# Substitutions in a minibinder against a RelE/ParE family toxin

The target is a type II toxin-antitoxin system RelE/ParE family toxin from Cryobacterium.

Target sequence: MSFTLLLTREAASGLSILETKPQLVGRLKRVRTALGRLQLNPDDPALRSHKYVSLAGKKGEAVWDSYIEHRTPTAGRIYWHYGPGLDRITVVIITPHP

Starting binder sequence: SREEVIKFFRETIARLKKEGKEEIYEILKEGLKIFLETGDLNKAKDYVIANLNKLLIKYGDSKEIFELIVKVTFLD

Predicted structure:
Amino acid sequence: MSFTLLLTREAASGLSILETKPQLVGRLKRVRTALGRLQLNPDDPALRSHKYVSLAGKKGEAVWDSYIEHRTPTAGRIYWHYGPGLDRITVVIITPHP
Amino acid sequence: SREEVIKFFRETIARLKKEGKEEIYEILKEGLKIFLETGDLNKAKDYVIANLNKLLIKYGDSKEIFELIVKVTFLD
Repeated sequence: MSFTLLLTREAASGLSILETKPQLVGRLKRVRTALGRLQLNPDDPALRSHKYVSLAGKKGEAVWDSYIEHRTPTAGRIYWHYGPGLDRITVVIITPHP
Repeated sequence: SREEVIKFFRETIARLKKEGKEEIYEILKEGLKIFLETGDLNKAKDYVIANLNKLLIKYGDSKEIFELIVKVTFLD
């Protein structure tokens, strides 16, 4: 069962920046692939999702990070949490973005 | 709330000053100034997030900077 992805204003802004810069098309494709994986299965091994114990959402939600790629130390991250509700994921921020 | 936003900035800046993290706390100081002068939290958040992203690009992975970006994102 797939999830509905909800994007914060900040996550949507980061994605919009990638969409407006042709030199970033490769990163945009990798972000879209990672978001698709997240939507289908947050446990997808390619995401290497980790719970971030020092962070919590506004209602105490566990915050997770997932990798966009895994070749470099500056590989981008997607920070997200489950909810609100049973079949939704909130994408908190996509970072870094130039 | 306004009080919670100011508390977050002031406490975080104080901690980072003790740790000698000048590039990071100077970004937060400017973010707080924007918030106090304009009342526009989103403008302050956008400034801080953009500049913390620049530090990640310049220096690479930093759990501290990632955590700050997420915490700033959650301010309301």

All structures and outcomes here are computational predictions, not measurements.

## I57R and D61N

Q: How do I57R and D61N together alter the way the binder recognises the target?

A: Predicted recognition is about the same. Binder R57 gives up isoleucine's contact with target P96, keeps P98 and hydrogen-bonds to the H97 backbone. Binder N61 trades a salt bridge with target R77 for a hydrogen bond to the P73 backbone. Gains and losses may cancel, and the starting design remains the current lead.

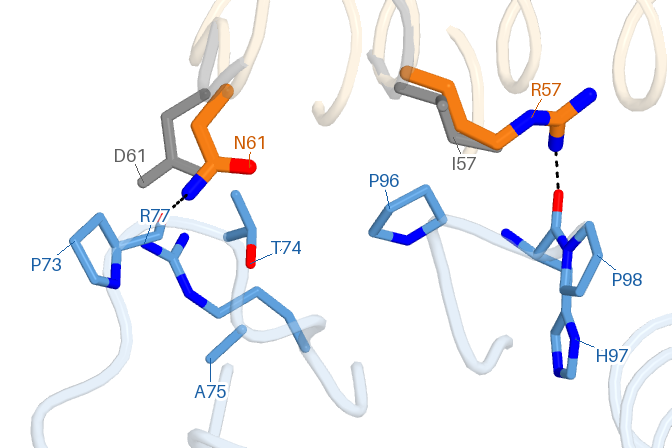
I57R and D61N near target P73, R77 and P96 to P98, with old side chains gray, new ones orange and target residues blue. The close-ups each come from a single predicted structure, whose polar contacts are dashed; the discussion ignores those that don't recur across predictions.

## F74R

Q: Does F74R confer improved recognition of the target?

A: No, predicted recognition worsens sharply. F74, on the binder's fourth helix, rests against target G57, K58, V63 and V92, whereas arginine cannot be placed reliably. A positive charge probably suits neither the valines nor the lysine. F74 stays.

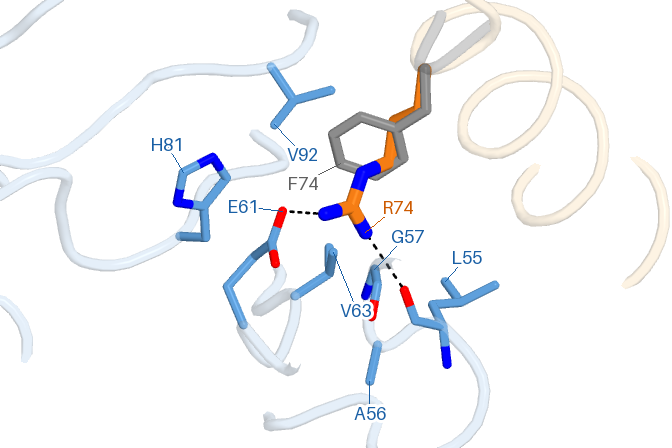
F74R near target G57, V63 and V92.

## F74L

Q: Is F74L a gain-of-affinity substitution?

A: Yes, predicted affinity improves. Leucine keeps contact with target K58 and V92 but not G57 or V63, and binder D76 loses its salt bridge to K58. These losses do not explain the gain, though a smaller nonpolar side chain may fit more easily. This mutant becomes the current lead.

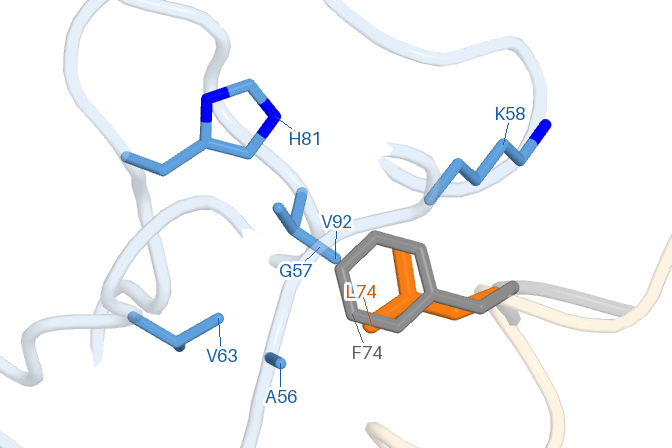
F74L near target G57, K58, V63 and V92.

## T73A

Q: How does T73A alter recognition of the target?

A: Modelled recognition worsens. Binder T73 touches target E10 and V92, while alanine reaches only E10. A new contact between binder K45 and target E10 apparently does not compensate in this setting. T73 stays.

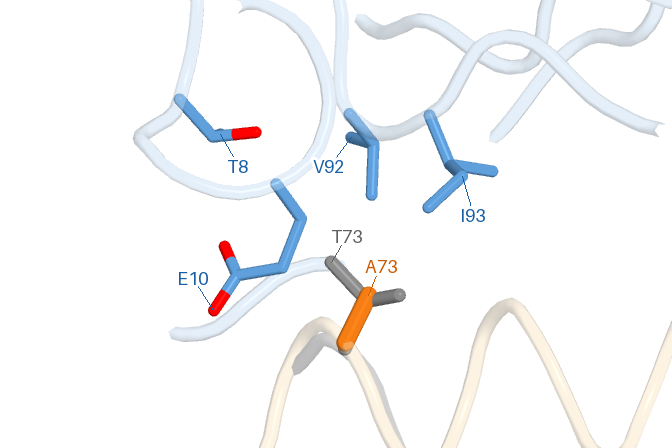
T73A near target T8, E10, V92 and I93.

## D76Y

Q: Does D76Y confer improved recognition?

A: No, computed recognition is far worse. Either side chain at the binder's C-terminus touches target K58, but with tyrosine, binder L74 loses its own contact with that lysine. Removing a negative charge near K58 may also cost, even without a salt bridge in the current lead. D76 stays.

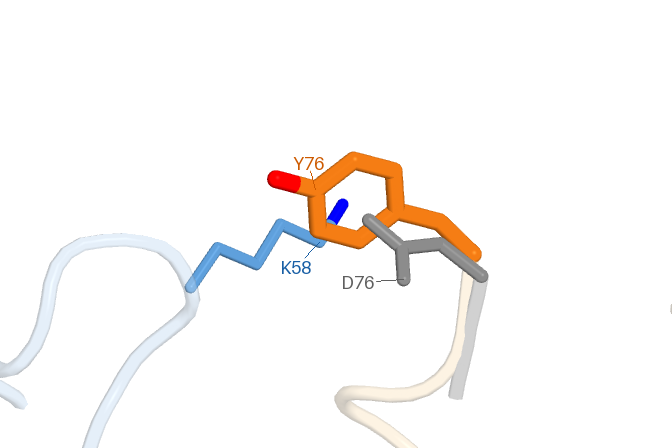
D76Y beside target K58.

## I69L

Q: Is I69L a gain-of-affinity substitution?

A: Yes, affinity is predicted to improve. Both isomers sit on the binder's fourth helix against target strand residues I93 and T95, so leucine's different branching may simply fit better. Binder N53 also gains a hydrogen bond to the target's H97 backbone. The current lead now carries I69L and F74L.

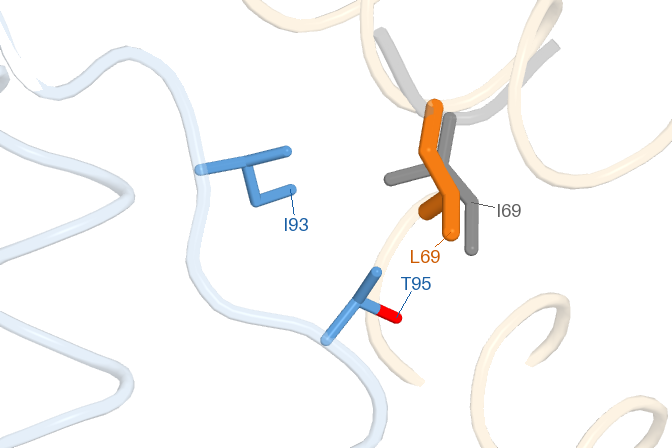
I69L beside target I93 and T95.

## F66N

Q: How does F66N alter the way the binder recognises the target?

A: Predicted recognition is essentially unchanged. Binder F66 lies against target R77, Y79 and T95; asparagine still touches Y79 and hydrogen-bonds to it and to T95. Meanwhile, binder N53 loses hydrogen bonds to target T95 and H97, and binder L69 loses target I93. The exchange seems even, and the mutant is set aside.

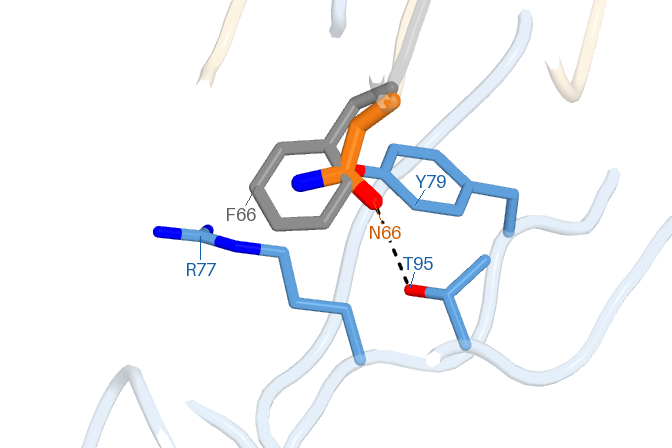
F66N near target R77, Y79 and T95.

## F66N and T73A

Q: Do F66N and T73A together confer improved recognition?

A: No; modelled recognition is about the same. Binder N66 gives up target R77, touches Y79 and hydrogen-bonds to T95, which loses its bond to binder N53. Binder A73 keeps target E10 and exchanges T8 and V92 for I93. That new contact might explain why alanine is tolerated here, but the pair cannot settle it. Neither substitution is kept.

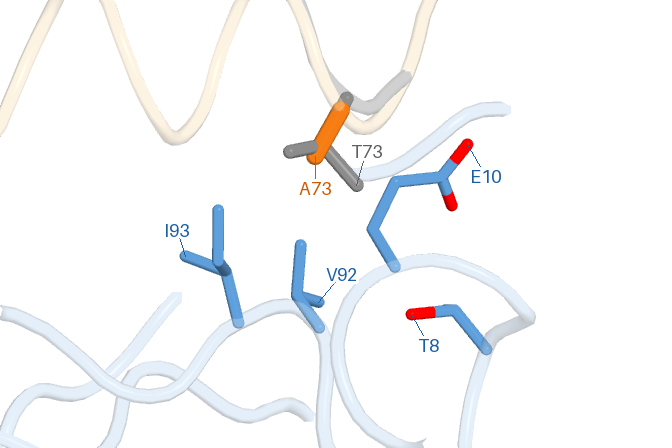
T73A near target T8, E10, V92 and I93.

## E67N

Q: Is E67N a gain-of-affinity substitution?

A: No, it reduces predicted affinity. Binder E67 reaches across a target loop, hydrogen-bonding to Y52 and S54 and touching L55. Asparagine engages only Y52, probably because it is too short to span the rest. E67 stays.

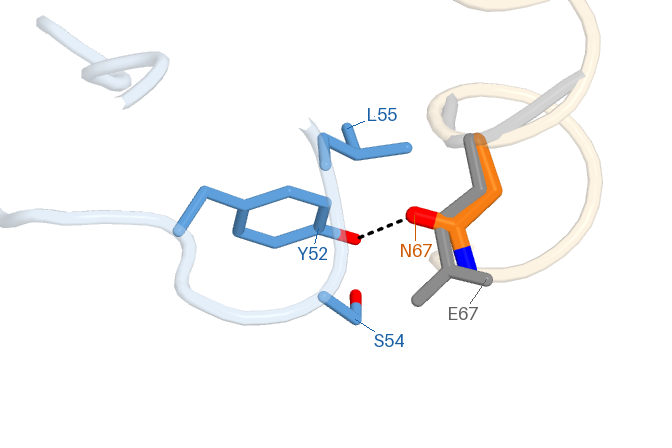
E67N near target Y52, S54 and L55.

## L74I

Q: How does L74I alter recognition of the target?

A: Computed recognition hardly changes. Binder L74 touches target G57, K58 and V92 in the current lead, and isoleucine retains only G57. Similar size and nonpolar character may matter more than the exact contacts. L74 stays.

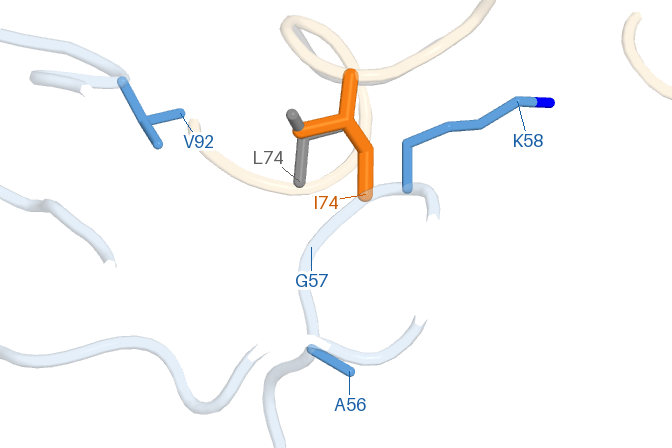
L74I near target A56, G57, K58 and V92.

## N42W

Q: Does N42W confer improved recognition?

A: No, predicted recognition worsens greatly. N42, on the binder's third helix, hydrogen-bonds to target R9, while tryptophan merely leans against it. The lost bond and added bulk probably outweigh any relief from binder K45 no longer lying near the like-charged R9. N42 stays.

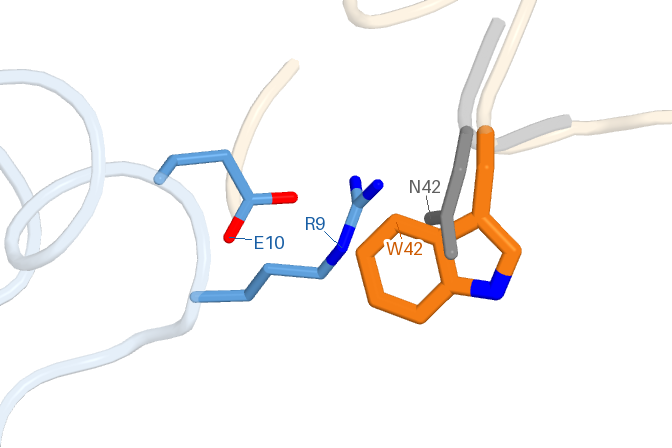
N42W beside target R9 and E10.

## N53S and F66N

Q: Are N53S and F66N a gain-of-affinity pair?

A: Yes, predicted affinity improves. Binder S53 gives up hydrogen bonds to the target's T95 and H97 side chains but still touches P96 and H97 and bonds to the H97 backbone. Binder N66 leaves target R77, keeps Y79 and hydrogen-bonds to T95. Elsewhere, binder I49 gains target H97, binder E67 loses its bond to target Y52, and binder L69 loses target I93.

Since F66N alone is neutral, the gain seems to need serine, either by itself or in partnership with N66. Both substitutions join the current lead.

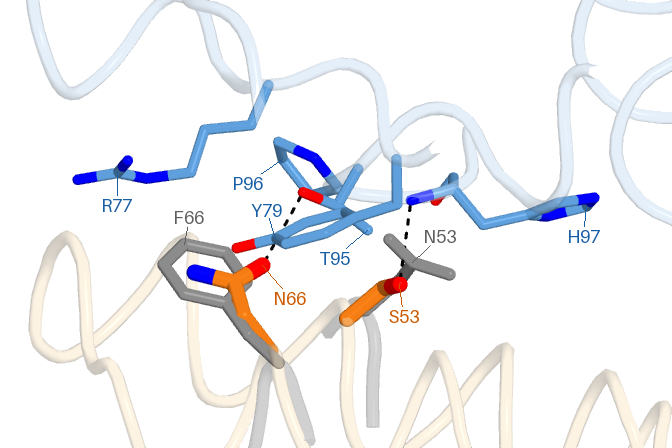
N53S and F66N near target R77, Y79, T95, P96 and H97.

## L74H

Q: How does L74H alter the way the binder recognises the target?

A: Modelled recognition worsens. Histidine keeps target K58 and V92, adds G57 and hydrogen-bonds to the A56 backbone, while binder L69 and T73 gain target I93 and T8, respectively. The contacts do not explain the decline; partly burying a polar ring may cost more than its bond repays. L74 stays.

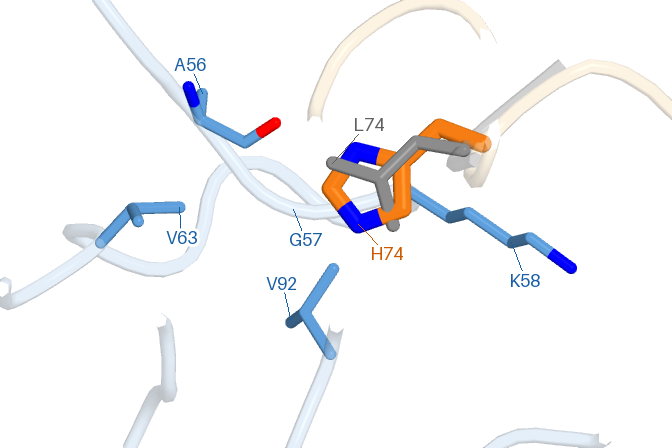
L74H near target A56, G57, K58 and V92.

## N66Y

Q: Does N66Y confer improved recognition?

A: No, predicted recognition worsens. Tyrosine lies against target R77, Y79 and T95, and binder L69 regains target I93, but the hydrogen bond to T95 disappears. Phenylalanine matches asparagine when the binder has N53, so this bond may matter more now that S53 does not supply one. N66 stays.

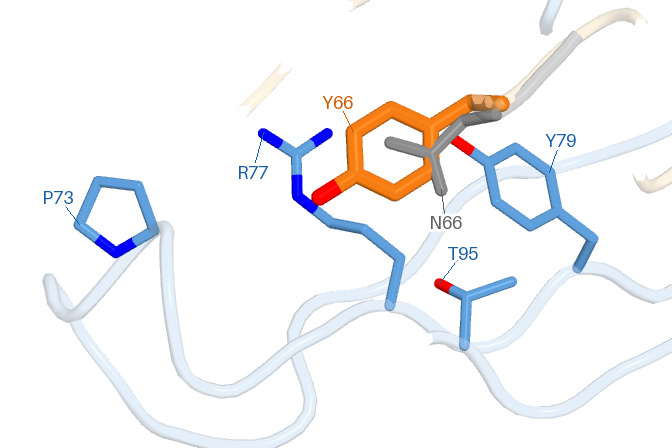
N66Y near target P73, R77, Y79 and T95.

## L69F

Q: Is L69F a gain-of-affinity substitution?

A: No, it reduces computed affinity. Phenylalanine reaches target I93 as well as T95, binder L74 gains target G57, and binder K45 is no longer close to target R9. However, binder N66 loses its hydrogen bond to T95, suggesting that the ring crowds that site. L69 stays.

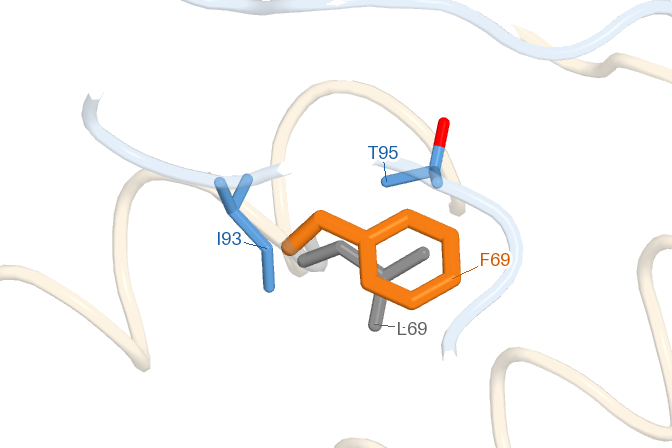
L69F beside target I93 and T95.

## E11K

Q: How does E11K alter recognition of the target?

A: Predicted recognition is about the same. Neither residue at this position on the binder's first helix makes lasting contact with the target, which probably explains why reversing the charge matters little. E11 stays.

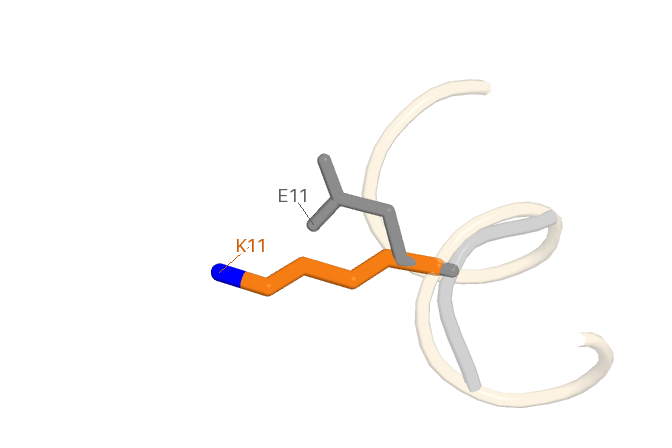
E11K, with no target residue near enough to draw.

## The resulting design

The best design carries N53S, F66N, I69L and F74L, and is predicted to recognise the target far better than the starting binder.

Final sequence: SREEVIKFFRETIARLKKEGKEEIYEILKEGLKIFLETGDLNKAKDYVIANLSKLLIKYGDSKEINELLVKVTLLD

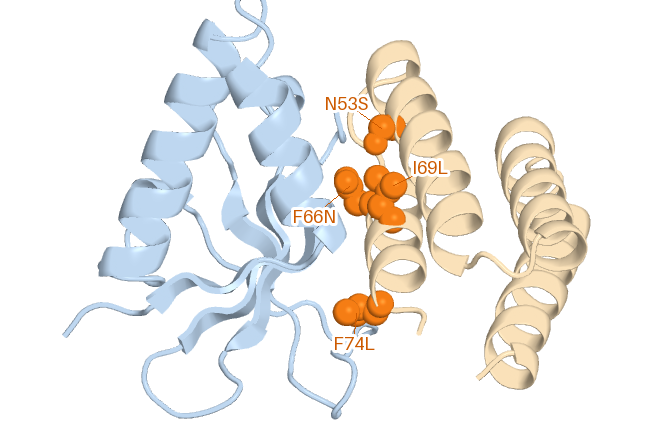
The whole final complex, with the target pale blue, the binder pale orange and the substituted side chains as orange spheres.

## What this target wants from a binder

The predictions favor an interface carried by the binder's third and fourth helices. On the third, they favor polar partners for target R9 and E10: binder N42 and D46 for the arginine, and K45 for the glutamate. Nonpolar binder I49 covers target I93, while L56 and I57 meet target P96. A small serine at binder position 53 does well alongside N66, which hydrogen-bonds to target T95.

Along the rest of the fourth helix, they favor a long polar E67 against the target's Y52 to L55 loop, leucine at 69, and a medium aliphatic residue at 74, near target K58 and V92. Threonine is the safer choice at binder position 73, and aspartate suits position 76 beside target K58.

They disfavor bulky aromatics in place of binder N42, L69 or D76, tyrosine at 66 alongside S53, a shorter amide at 67, and arginine or histidine at 74. Side chain size and chemistry appear to be better guides to predicted affinity than added contacts alone.